# Shaping a minibinder against a Fis family transcriptional regulator

The binder covers a mostly helical surface of a Fis family transcriptional regulator from Caballeronia, where hydrophobic side chains lie among charged ones near the target's N-terminus. The design is a 94-residue minibinder that meets this surface mainly with helix 3. All structures and outcomes here come from computational prediction, so real binding may differ.

Target sequence: MAHVVLFTLFLTEAGHGLLDAAYLRKVEGELAGVLKHGEATGEWGFPSSLIEPLTIIVNEHDRQLHEVRLAEIAAATRRLDQRRAIAMRLADAERTATS

Starting binder: SPSIEEALAQAIKIFLANGGSLAETVENFAKLAEENLDEDDPDDLYIIKRIMVLRASVPENPKLGKIVEEIKGADDPEKEGKAEELIDAILEEL

In silico complex, binder last:
Amino acid sequence: MAHVVLFTLFLTEAGHGLLDAAYLRKVEGELAGVLKHGEATGEWGFPSSLIEPLTIIVNEHDRQLHEVRLAEIAAATRRLDQRRAIAMRLADAERTATS
Amino acid sequence: SPSIEEALAQAIKIFLANGGSLAETVENFAKLAEENLDEDDPDDLYIIKRIMVLRASVPENPKLGKIVEEIKGADDPEKEGKAEELIDAILEEL
């Protein structure tokens, strides 16, 4: 689910979205907080308040896959890989700092 | 479609015979599936794009990773049941 939100955001920032990029960033931040909370506490709750926003984003993701050229899809996958690499380096730095 | 399901079954068969990683299995699936997809057909093009997104999601997919690890630890009869679970889970991503 998190990769779908990020993918939708990246294509929207590239000019291929019908949703507001700020709205997508807000939902992404909230989802990341849910995942961080679950990792920190072992309590894995999914807020019912995310159901409608994530449904809207999944529908937009599907629309993007029908309409957006393959080259732009590929560019968004590369951007996802880059973001994931940065996040992994920050997570490693955080673990080292707290040890 | 039958060609997508056949490509996935073949990729899983290669994984069961040779081992490897989830990433390698998904790459084999993508290669086999795309041999029968036409970029000029809008329905096939959509599937090509979905496969590309699937490939990008592999590092962040703990459900698929768990099934793969369970297959590696299973006896031969259990492997077939787990392989079907993996097939179903990948098809759900598509």

Substitutions are always in the binder, and each trial is compared with the running best, initially the starting design.

## Trial 1: Y46L

Y46, on binder helix 3, hydrogen-bonds to target D62 and rests against L65 and H66. With Y46L, the predicted grip on the target stays about as it was.

Leucine keeps the L65 and H66 contacts but cannot make the hydrogen bond. Binder R50 gains a salt bridge to D62, which may compensate. The substitution is not kept.

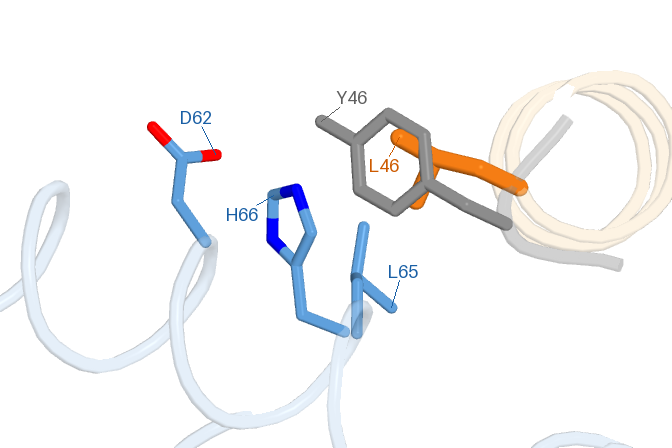
Y46L beside target D62, L65 and H66, with the old side chain gray, the new one orange and target residues blue. Dashes in these pictures mark polar contacts in a single prediction; a bond that most other predictions lack is treated as absent in the text.

## Trial 2: K49F/M52L

On helix 3, K49 hydrogen-bonds to the backbone of target L65 and V68 and lies against L65, L70 and I73. M52 contacts target L70, I73, A74 and T77. Evaluating K49F/M52L gives a far looser predicted binder than the running best.

The variant has no reliable placement on the target. Lysine offers a greasy stem and a hydrogen-bonding tip, and phenylalanine cannot replace the tip. That is a plausible cause, but the branched leucine may also fit poorly. Both are dropped.

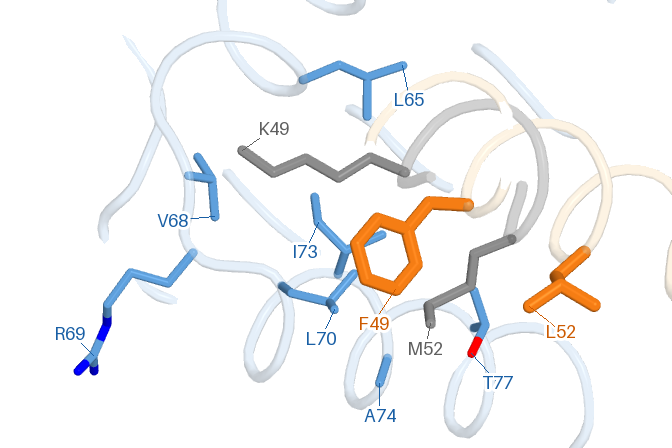
K49F/M52L laid onto the earlier pose, with target L65, V68, R69, L70, I73, A74 and T77.

## Trial 3: L45H/I48V

Both positions are on helix 3, where L45 grazes target L70 and I48 sits against it. The binder carrying L45H/I48V is predicted to outperform the running best.

H45 still grazes L70, and V48 still packs there. Farther along, binder R55 gains a salt bridge to target D81, and E60 gains hydrogen bonds to the backbone of M1 and H3. Binder M52 loses target A74 and T77, and A56 loses T77. The helix may settle slightly differently, trading packing for polar contacts, though neither substitution can be credited alone. This becomes the running best.

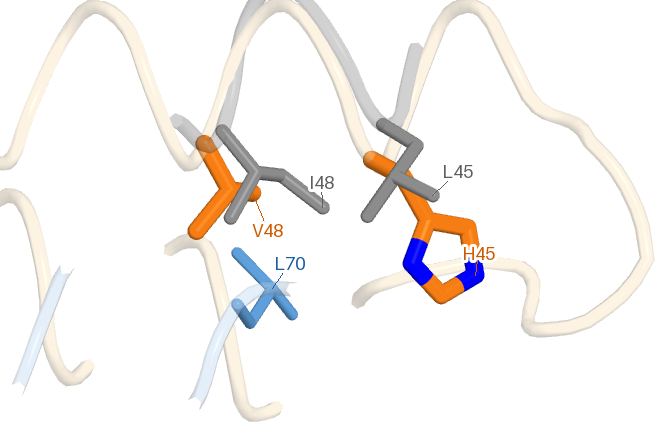
L45H/I48V next to target L70.

## Trial 4: L37V

L37, in a binder loop, only brushes target L70. Predicted binding after L37V is sharply reduced.

Valine makes no consistent target contact, while binder M52 regains target A74. So small a contact change hardly explains the drop; perhaps leucine supports the loop leading into helix 3. L37 stays.

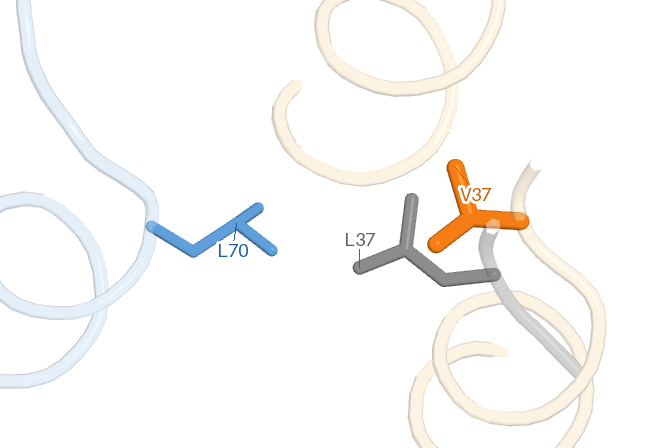
L37V near target L70.

## Trial 5: E34D/K49E

E34, on helix 2, lightly touches target L70, while K49 bonds to the target backbone at L65 and V68. Following E34D/K49E, modelled binding is greatly weakened.

No dependable pose emerges. Like phenylalanine, glutamate cannot donate lysine's hydrogen bonds, and its negative charge should suit backbone carbonyls poorly. The shorter D34 could contribute too. The pair is discarded.

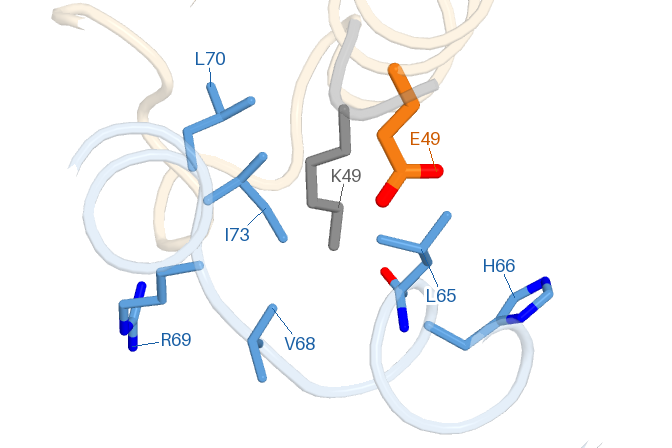
K49E laid onto the earlier pose, with target L65, H66, V68, R69, L70 and I73.

## Trial 6: R55E

R55, on helix 3, forms a salt bridge with target D81. R55E is predicted to be strongly detrimental to binding.

E55 finds no steady partner. Binder V53 loses target L65 and E60 loses its bond to M1, although Y46 adds packing on D62 and M52 on A74. Losing the salt bridge and putting an acid near D81 is the likely problem. Arginine stays.

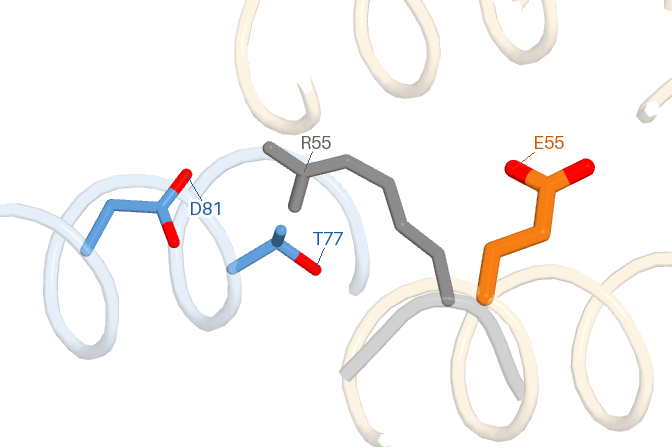
R55E with target T77 and D81.

## Trial 7: K31E

K31 sits on helix 2 without steady target contact. K31E loosens the predicted grip considerably.

E31 makes no steady contact either, so the interface offers no direct explanation. Reversing a charge in an already acidic binder might disturb helix 2. The substitution is dropped.

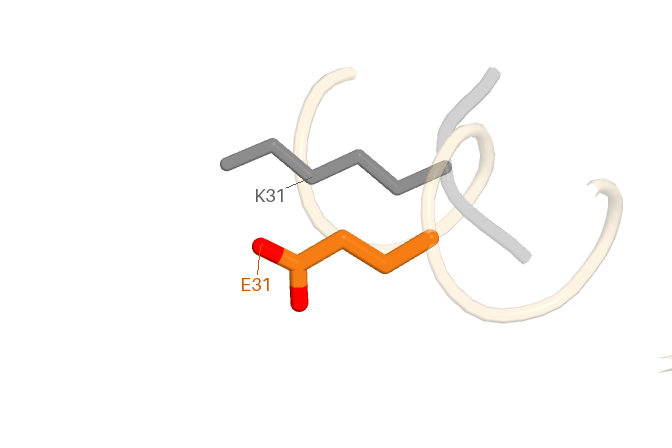
K31E with the old binder laid onto the new pose and no target residue close enough to draw.

## Trial 8: V58I

V58 is on helix 3 but does not consistently touch the target. V58I yields a tighter predicted binder than the running best.

I58 also stays off the target, so contacts do not account for the gain. Its extra methyl group may improve packing within the binder and steady the stretch bearing R55 and E60. V58I joins L45H/I48V in the running best.

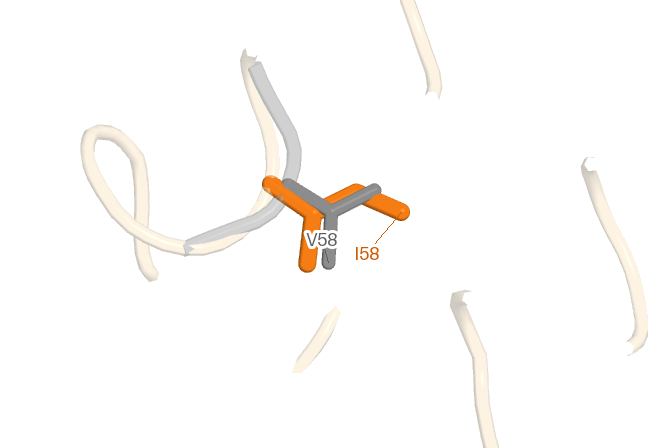
V58I, with no target residue close enough to draw.

## Trial 9: D44K/K72L

Neither D44 on helix 3 nor K72 on helix 4 has a steady target contact. Carrying D44K/K72L, the binder falls far short of the running best in predicted binding.

The new residues remain off the interface, yet binder P59 loses target R84, and E60 loses its M1 bond and A2 packing. The effect seems indirect and cannot be assigned to either substitution. Neither is kept.

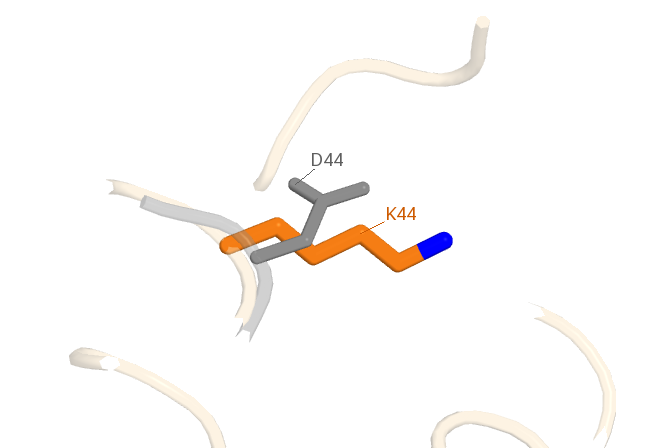
D44K, with no target residue near enough to show.

## Trial 10: N28D

N28, on helix 2, has no lasting contact with the target. After N28D, computed binding is much weaker.

D28 has none either, which leaves the cause unclear. Added negative charge on helix 2 is one possibility. N28 stays.

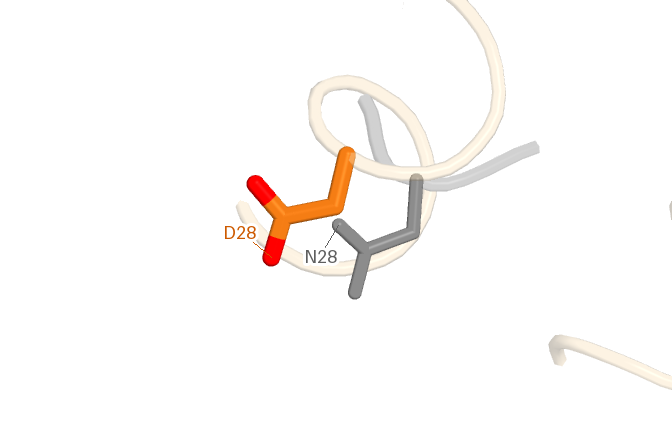
N28D, with no target residue within drawing range.

## Trial 11: Y46W/K49Y

Y46 contacts target D62, L65 and H66, and K49 reaches the L65 and V68 backbone across the hydrophobic patch. Following Y46W/K49Y, predicted binding drops steeply.

The complex has no trustworthy pose. Tyrosine can donate a hydrogen bond, but its rigid ring probably cannot mimic lysine's flexible stem and charged tip. Tryptophan may add crowding. Every variant replacing K49 loses its pose, though each carries a second substitution. This pair is dropped.

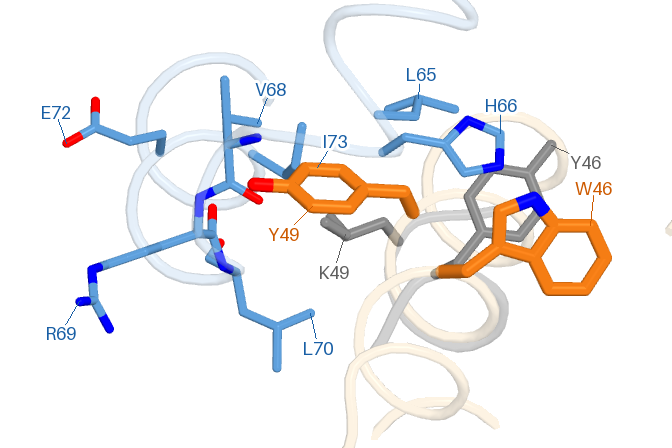
Y46W/K49Y laid onto the earlier pose, with target L65, H66, V68, R69, L70, E72 and I73.

## Trial 12: K31E

K31 still has no steady target contact in the running best, which now includes V58I. In this background, K31E is predicted to be highly detrimental to binding.

E31 stays off the target, and binder E60 loses its packing against target A2. That scarcely explains the drop, but the agreement with trial 7 suggests an indirect role for K31, which is retained.

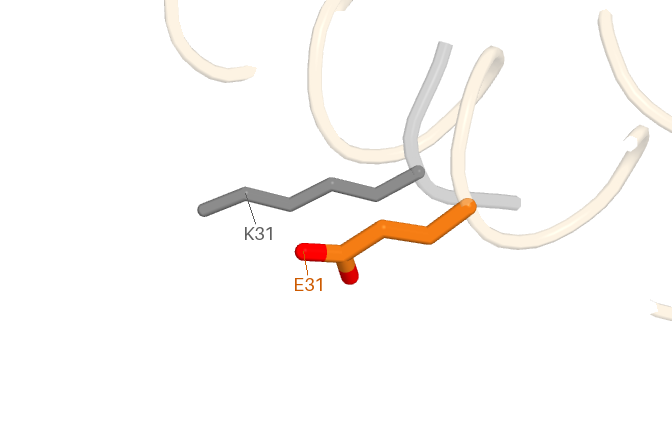
K31E, with no target residue close enough to draw.

## Trial 13: L54I

L54, on helix 3, makes no regular target contact. L54I greatly loosens the modelled grip.

I54 makes none either, so contacts give no answer. Isoleucine branches closer to the backbone and may fit the binder's interior less well here. Leucine stays.

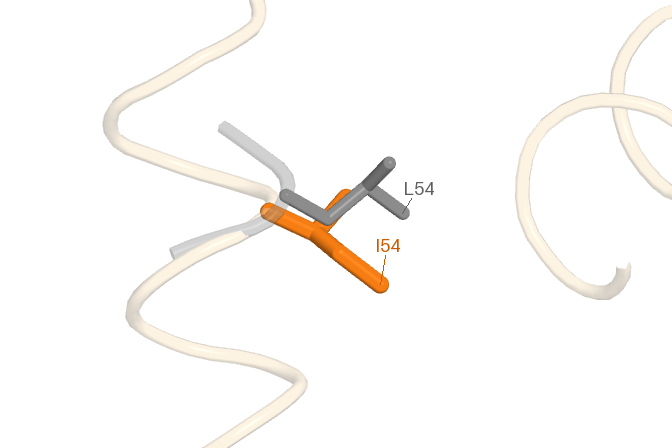
L54I, with no target residue near enough to show.

## Trial 14: A17K/L32F

A17 on helix 1 and L32 on helix 2 both lack steady target contacts. A17K/L32F gives a much looser predicted binder than the running best.

Neither new residue engages the target, and binder E60 loses its M1 bond and A2 packing. Either larger side chain might shift the binder's helices. Both are discarded.

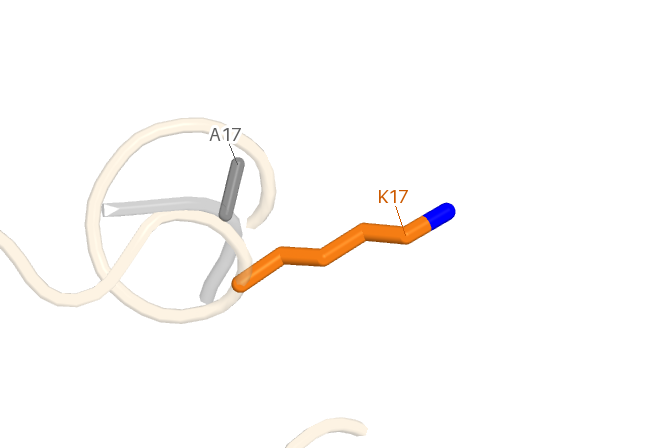
A17K with the old binder laid onto the new pose and no target residue within drawing range.

## Trial 15: R55F/E60Q

R55 pairs with target D81. E60, also on helix 3, hydrogen-bonds to the backbone of target M1, A2 and H3, makes further contact with A2 and H3, and forms a salt bridge with R84. With R55F/E60Q, the binder is predicted to underperform the running best.

F55 has no steady contact, Q60 only hydrogen-bonds and packs with R84, and binder V53 loses target L65. On helix 2, A23 now touches target R78, V26 touches T77, and E27 forms a salt bridge with R78. These gains apparently do not offset the lost charge pairs and N-terminal bonds. The pair is not kept.

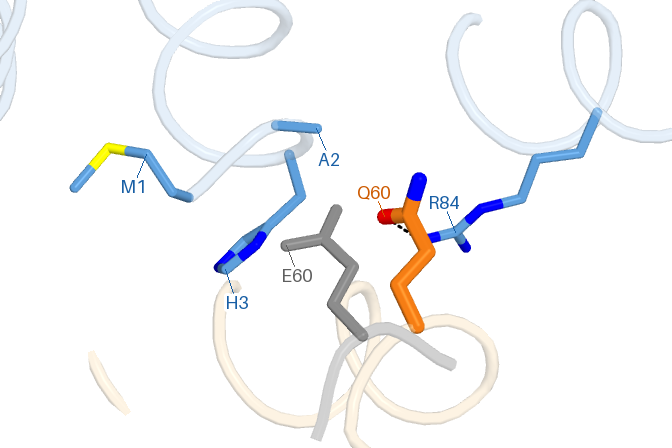
E60Q with target M1, A2, H3 and R84.

## Trial 16: E93L

E93, on helix 5, has no steady target contact. Predicted binding after E93L is reduced.

L93 has none either, and the contacts leave this unexplained. Leucine may be a poor fit for a probably exposed position. E93 stays.

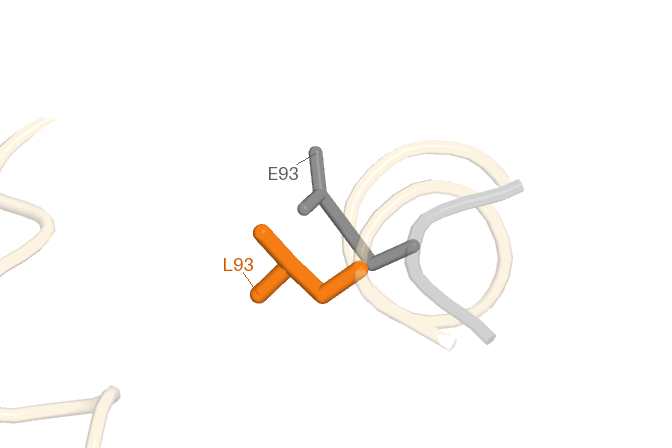
E93L, with no target residue close enough to draw.

## What this target wants

The overall best design, from trial 8, carries L45H/I48V/V58I. It has a confidently modelled interface and far better predicted binding than the start.

Final binder: SPSIEEALAQAIKIFLANGGSLAETVENFAKLAEENLDEDDPDDHYIVKRIMVLRASIPENPKLGKIVEEIKGADDPEKEGKAEELIDAILEEL

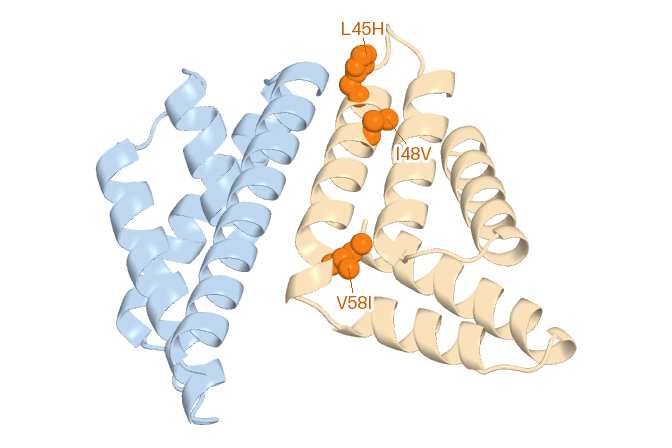
The final complex, with the target pale blue, the binder pale orange and side chains that differ from the start as orange spheres.

The predictions favor a helix that lays hydrophobic side chains across the target: binder V48 and M52 on L70, M52 also on I73, V53 on F7, H61 and L65, and A56 on F7. Binder position 46 covers target L65 and H66, with tyrosine and leucine doing about equally well in the starting design.

Around that patch, they favor lysine at binder position 49 for the target's L65 and V68 backbone, arginine at 55 for D81, and glutamate at 60 for the N-terminus and R84. Only position 55 among these is tested alone. Behind the interface, they prefer isoleucine at 58 and leucine at 37 and 54.

The models argue against aromatic or acidic residues at 49, removing the positive charge at 55, and adding acids at 28 or 31. Positions that never steadily touch the target should not be assumed free to change, since most such substitutions here weaken predicted binding.